Scientist: The target is eukaryotic ribosomal protein L13a: MFTKTIVIDAKGHLLGRLAAKVAKELLSGQEIVVVRCEELNISGPLYRNKLKWADFLNLTCNTNHARGHRHARSPSKIFWRAVRGMLPHKTARGQAALDNMKVFEGVPAPYDKVKRVVVPSALRVVKLEQTRKYTVLGRLASEVGWKYRTVVAKLEVQRKQRSAIFYRKAALIKAYKAQAAKKFSA

The starting minibinder is: SDDDEEVETLEFKISDDILEELVDEILEKAKELKEEFDSDPYPDIQIEDKDDGTARVKIILIGEKGSEEELKRMLRAFRRIVRRFRRRHR

This is the structural model for those sequences.
Amino acid sequence: MFTKTIVIDAKGHLLGRLAAKVAKELLSGQEIVVVRCEELNISGPLYRNKLKWADFLNLTCNTNHARGHRHARSPSKIFWRAVRGMLPHKTARGQAALDNMKVFEGVPAPYDKVKRVVVPSALRVVKLEQTRKYTVLGRLASEVGWKYRTVVAKLEVQRKQRSAIFYRKAALIKAYKAQAAKKFSA
Amino acid sequence: SDDDEEVETLEFKISDDILEELVDEILEKAKELKEEFDSDPYPDIQIEDKDDGTARVKIILIGEKGSEEELKRMLRAFRRIVRRFRRRHR
């Protein structure tokens, strides 16, 4: 109850570094929402990360899915599991911390209308040389069974168009109010 | 969002294999209906992947104050689309 909910735009952030920072803040009681998880980055080329990702699933998940399919590999669930792995999630404290986090692909309402922040210590462009290869999590997830990359991309186009119209209207209303205040101050 | 917005919600489960086509048709229908409307309502579509080859879809339909009837028309059209897809595609 110390601060309002922080909404983090995950685009361009290194998955591991962001997960560590988020886990620390969740343990201190901060409510956090992470949006655009499909735009998280992982250092290294795609083929290497696909191999590492297969190993990660084998070591950290005793079963893949009830039906033997790998379809539920969404970027938000991947991030959620990374954060969980950094919390004492078997304790009441860890479960309470994890309950303070929400994760999403894209930017759903109402988070499309609030300020979203970045975590500079986790940004790829801050932490990696610009020539270093990296992988976008949505691309990786789609290659290991996530089927909704295209759908999420379409919805994000719609959101960005709507957001642009909203901020244009807000700027016009602000200008109109300033003109009206000036007109009536004589 | 503003206190003056109208909101309608539709939630359903659908097969992974037809989700993209369903979303495309919903967005296209929304575009068609908005041409008939005085307001500018829009769907916010949220997708939760389930492990069993299906997705849970939540459509939050958001409109301006006074647009309740237009939202309900759009929601009814979305329900017809969803029923058609579930019947044919499972």

Colleague: All structures and changes in binding here are computed, not measured.

Scientist: The first mutant carries S1L, E20L, Y42F and I62E. Binder E20 touches target T150 and V151 and pairs with K154, Y42 meets R162, I62 grazes A109 and K113, and S1 has no steady partner. True or false: mutant and start should bind about equally?

Colleague: False; predicted binding is worse. L20 keeps its neighbours but loses the salt bridge, which may outweigh E62's new one to target K113 and F42's added contact with Q158.

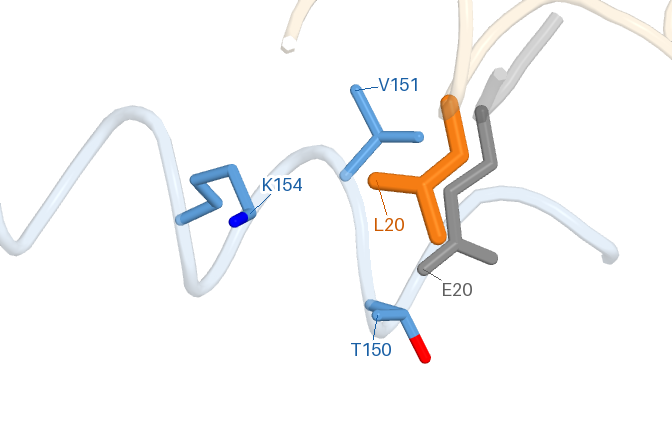
E20L beside target T150, V151 and K154, with the old side chain gray, the new orange and the target blue. Only one of the repeated predictions is pictured each time, with dashes for its possible hydrogen bonds; a bond that most other predictions lack is treated as absent in the text.

Scientist: On the binder's first strand, E5 forms a salt bridge with target K113. Should E5F bind worse?

Colleague: Yes, far worse in the prediction. No reliable pose emerges. Phenylalanine cannot pair with lysine's charge, so perhaps an anchor is lost.

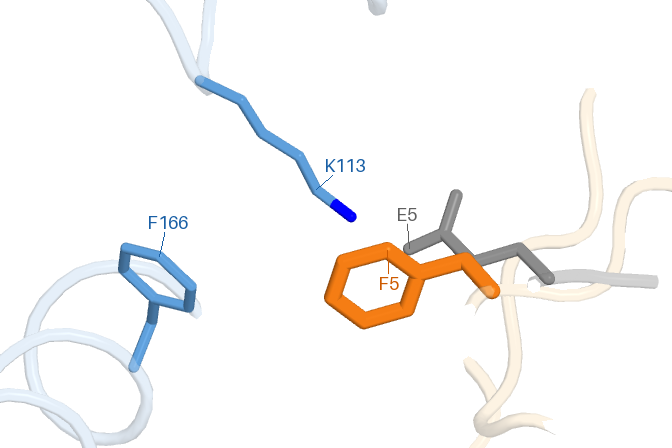
E5F with target K113 and F166.

Scientist: Binder K13 has no steady partner, while Q46 touches target P108 and hydrogen-bonds to A109's backbone. What is the predicted effect of K13R with Q46N?

Colleague: Positive, making this the reference, our best so far. N46 keeps P108 but loses the hydrogen bond, and R13 finds no partner, so the contacts don't explain the gain.

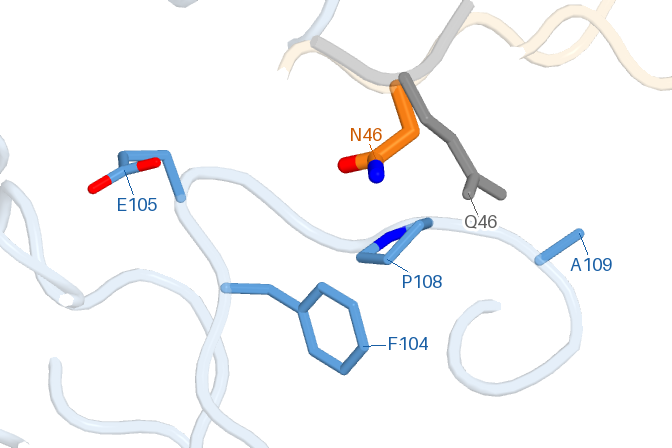
Q46N with target F104, P108 and A109.

Scientist: V23, on the binder's first helix, rests against target V151. True or false: V23A should bind like the reference?

Colleague: False; it is predicted to bind far worse. Alanine hardly reaches V151, probably leaving a gap in the hydrophobic packing.

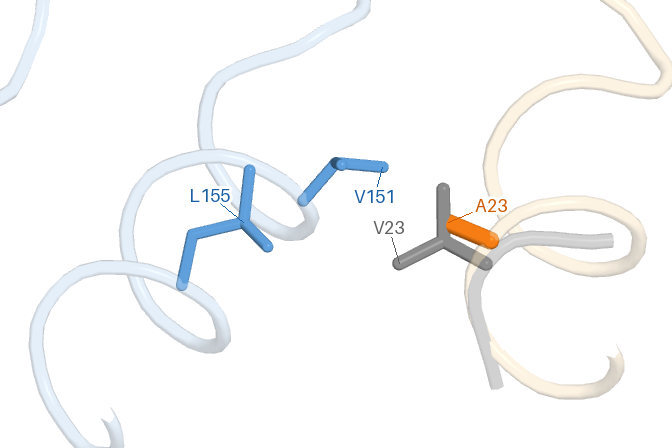
V23A with target V151 and L155.

Scientist: Binder D24 pairs with target K154, and I62 brushes A109 and K113. Should D24E with I62V bind worse?

Colleague: Yes, much worse, as modelled. E24 keeps its salt bridge, but binder E20 loses its own to K154, and V62 only grazes K113. The longer acid may disturb the sharing of that lysine.

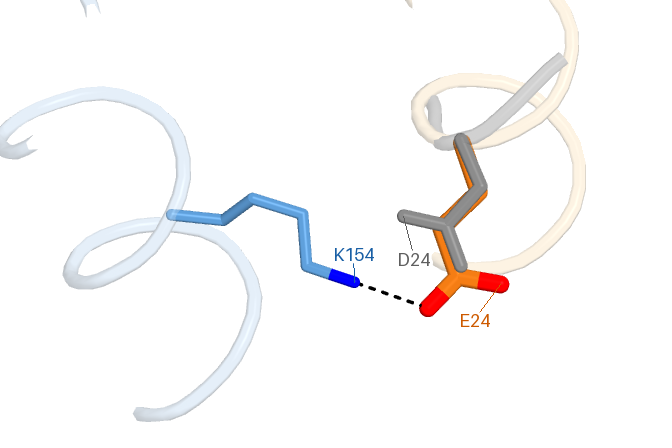
D24E with target K154.

Scientist: D44, on the binder's second strand, touches target P108 and A109, hydrogen-bonds to A109's backbone and lies near D112. What is the predicted effect of D44S?

Colleague: Positive, so it becomes the reference. Serine keeps the hydrogen bond and probably relieves repulsion from D112. Binder D40 also gains a salt bridge and backbone hydrogen bond to target R162, and N46 reaches F104.

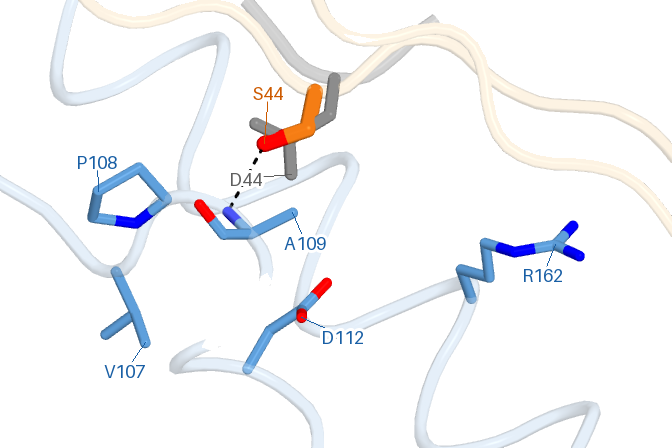
D44S with target P108, A109, D112 and R162.

Scientist: Take D3E, E5D, D24A and K50R. Binder E5 and D24 pair with target K113 and K154, K50 grazes K77, and D3 has no steady partner. True or false: binding should stay about equal?

Colleague: False; computed binding is worse. D5 keeps its pairing, but K154 loses its bridges to binder positions 20 and 24, and R50 puts positive charge near K77. Either could contribute.

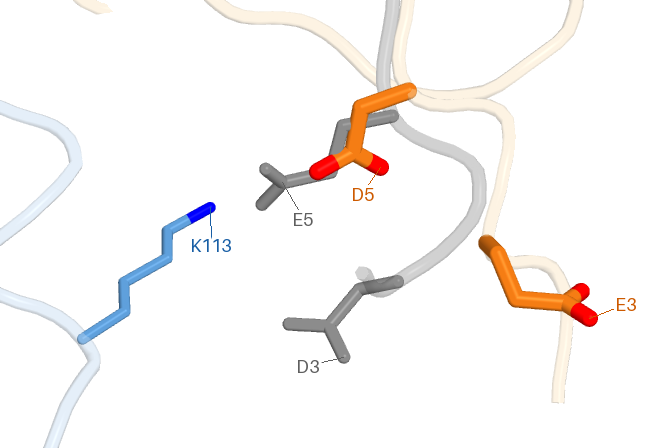
E5D and D3E with target K113.

Scientist: Binder V23 still rests against target V151. Should V23A weaken the current reference?

Colleague: Yes, predicted binding falls. Alanine again scarcely reaches V151, and a salt bridge gained between binder D17 and target K147 apparently cannot compensate.

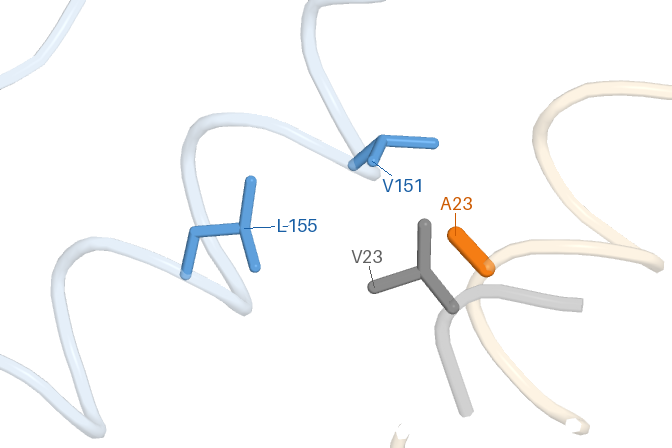
V23A in the S44 background, with target V151 and L155.

Scientist: Binder L19 lies against target Y148, and N46 against F104 and P108. What is the predicted effect of L19I with N46L?

Colleague: Negative. Both keep their partners, but binder D16 loses its hydrogen bond to Y148. Isoleucine's different branching might shift that region, though N46L could equally be responsible.

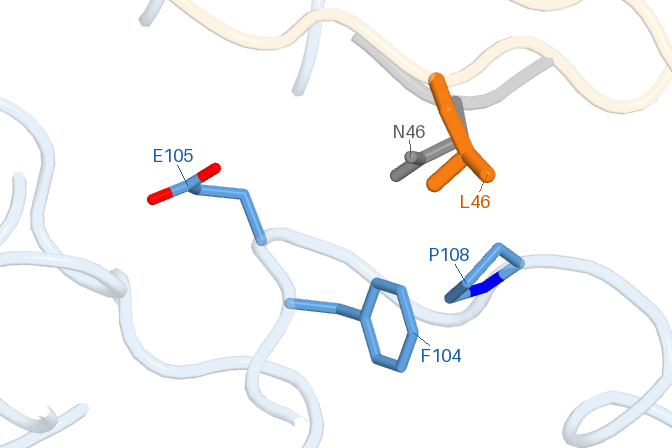
N46L with target F104, E105 and P108.

Scientist: Consider D17E, I18D, I47L and A55P. Binder I47 touches target Y148 and V151, A55 touches Y148, and the other two currently lack steady partners. True or false: this should match the reference?

Colleague: False; it is expected to bind worse. L47 and P55 keep those contacts, but binder D49 leaves Y148 and L27 leaves L155. Proline lacks a backbone hydrogen-bond donor and may distort the third strand.

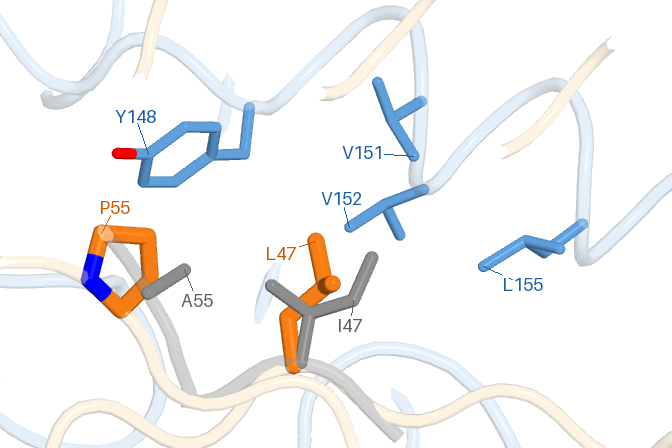
I47L and A55P with target Y148, V151 and L155.

Scientist: Binder E5 pairs with target K113, while loop residue D51 touches R70 and pairs with R73 and K77. Should E5S with D51K bind worse?

Colleague: Yes, the prediction is worse. Those salt bridges vanish, as does binder D49's backbone hydrogen bond to K77. Serine cannot replace E5's charge, and lysine probably suits that basic patch poorly.

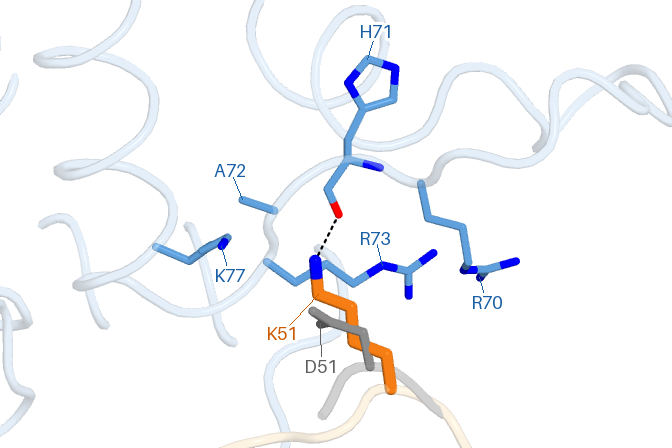
D51K with target R70, R73 and K77.

Scientist: What is the predicted effect of E5D, V23I, D49A and K50Y? Binder E5 pairs with target K113, V23 touches V151 and K50 grazes K77. D49 pairs with R73, touches Y148 and makes that backbone bond to K77.

Colleague: Strongly negative. D5 and I23 keep their partners and Y50 skims R70, but A49 retains only Y148, and binder D51 loses its bridge to K77. Losing D49's polar contacts is a plausible cause, though not isolated.

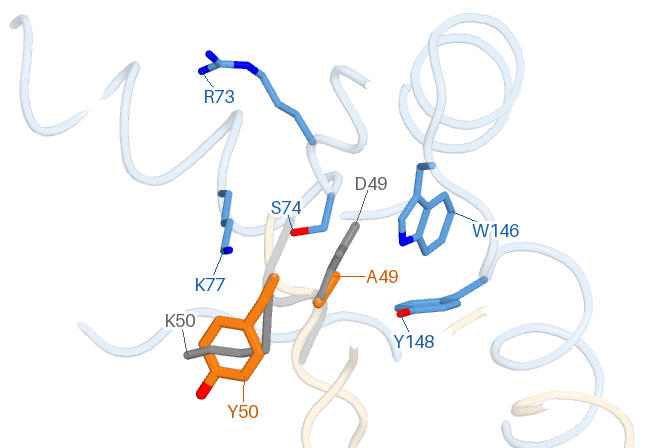
D49A and K50Y with target R73, K77 and Y148.

Scientist: D2, in the binder's N-terminal tail, has no steady partner. True or false: D2H should bind like the reference?

Colleague: True, about equally in the prediction, and the reference stays. Histidine finds no steady partner either. Binder D40's backbone bond to target R162 disappears at no evident cost.

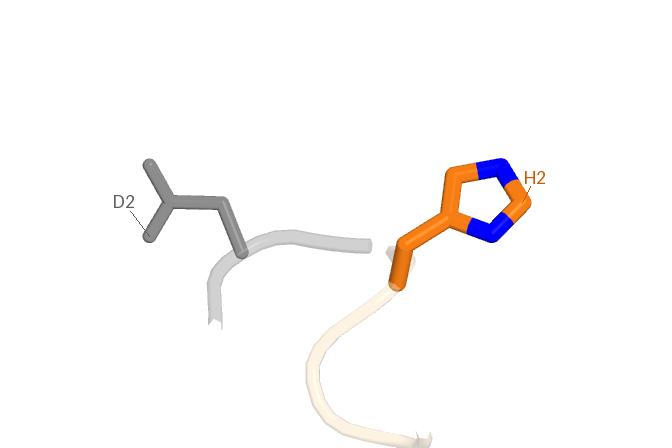
D2H, with the old binder laid onto the new pose and no target residue close enough to draw.

Scientist: Binder D40 holds target R162, A55 touches Y148, E48 grazes K77, and I62 grazes A109 and K113. Should D40T, E48N, A55S and I62L together bind worse?

Colleague: Yes, far worse by prediction, with no trustworthy pose. Removing acids near basic target residues may matter, but there are no contacts to check.

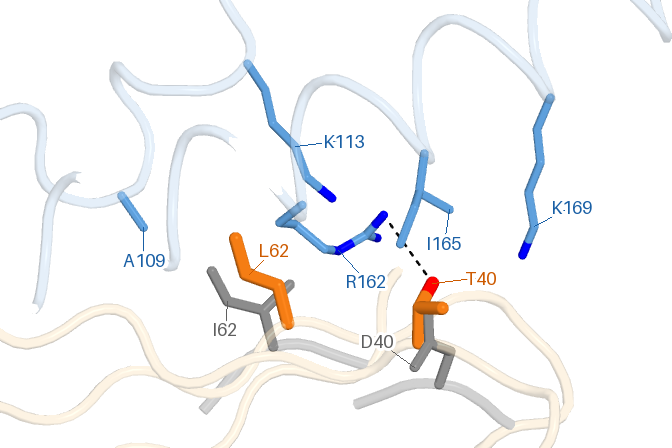
I62L and D40T with target A109, K113 and R162.

Scientist: What is the predicted effect of D2H, I47L, K50M and D51G? Binder D2 is unengaged, I47 touches target Y148 and V151, K50 grazes K77, and D51 touches R70 and pairs with R73 and K77.

Colleague: Positive, giving a new reference. L47 additionally reaches target L155 and H2 meets K113, while M50 and G51 make only glancing contacts, so D51's bridges prove dispensable here. Fuller packing and less positive charge near K77 may help. No mutation can take the credit: D2H alone was neutral, and I47L also appeared in a losing mutant.

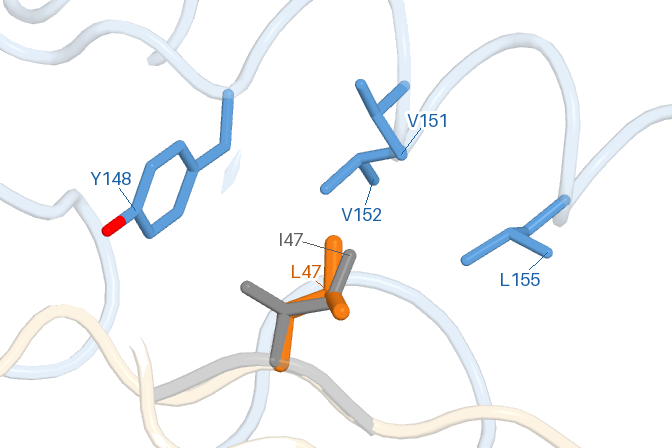
I47L with target Y148, V151 and L155.

Scientist: Binder L47 now contacts target Y148, V151 and L155. True or false: L47F should bind about equally?

Colleague: False; modelled binding is worse. Phenylalanine keeps those partners and adds V152, but its rigid ring may crowd the site.

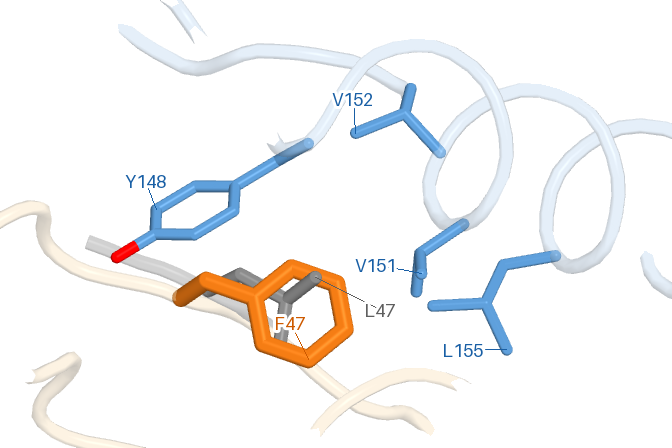
L47F with target Y148, V151, V152 and L155.

Scientist: L61, on the binder's third strand, has no steady target contact. Should L61V bind worse?

Colleague: No, predicted binding is about the same, and the reference stands. Valine also stays off the target, and binder I60 loses contact with A109 without apparent cost.

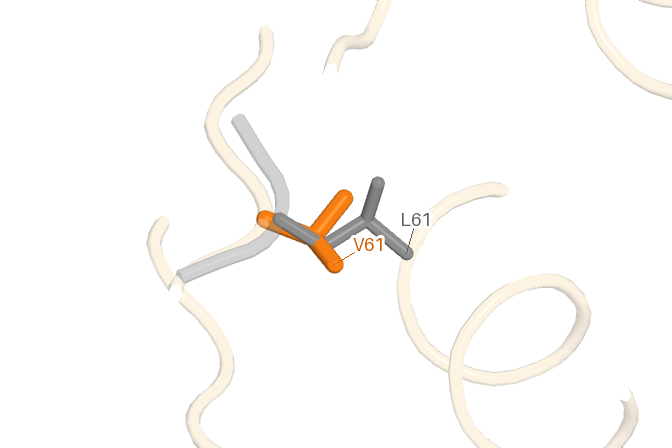
L61V, with no target residue close enough to draw.

Scientist: Binder L19 rests against target Y148, and I62 brushes A109. What is the predicted effect of L19Y with I62Y?

Colleague: Strongly negative. Y19 adds V151 and a hydrogen bond to K147's backbone, and Y62 settles against A109 and K113. However, binder N46 loses F104 and L47 loses L155, suggesting that the bulky rings displace the second strand.

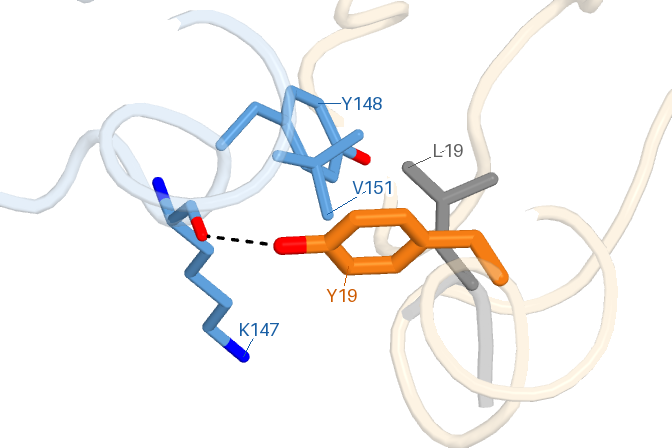
L19Y with target K147, Y148 and V151.

Scientist: Which design is best overall?

Colleague: The one carrying D2H, K13R, D44S, Q46N, I47L, K50M and D51G, predicted to bind far better than the start, with a confidently modelled interface: SHDDEEVETLEFRISDDILEELVDEILEKAKELKEEFDSDPYPSINLEDMGDGTARVKIILIGEKGSEEELKRMLRAFRRIVRRFRRRHR

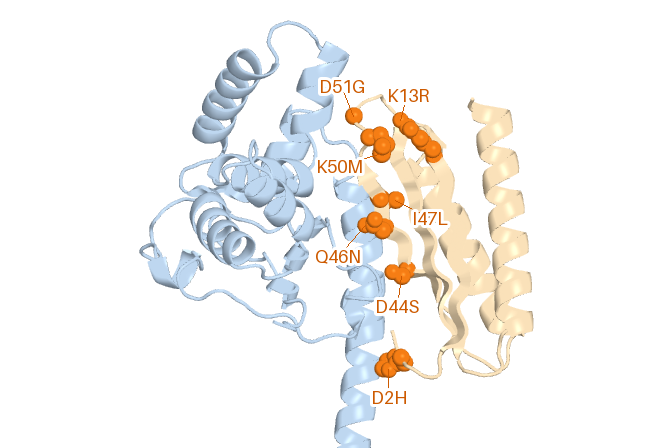
The final complex, with the target pale blue, the binder pale orange and the side chains that differ from the start as orange spheres.

Scientist: What does this target want from a binder?

Colleague: The predictions favor closely fitting aliphatic side chains against target Y148, V151 and L155: leucine at binder positions 19 and 47, and valine at 23. Around these they favor acids, with binder E5 facing K113, E20 and D24 sharing K154, and D49 near K77. At binder position 44, they prefer small, neutral serine, which hydrogen-bonds to A109's backbone without placing an acid beside D112.

They disfavor alanine at binder position 23 and phenylalanine at 5 or 47. Less certainly, since these mutations came in groups, they argue against tyrosines at 19 and 62, proline at 55, and added positive charge near target R73 and K77. Extra contacts alone do not ensure better predicted binding.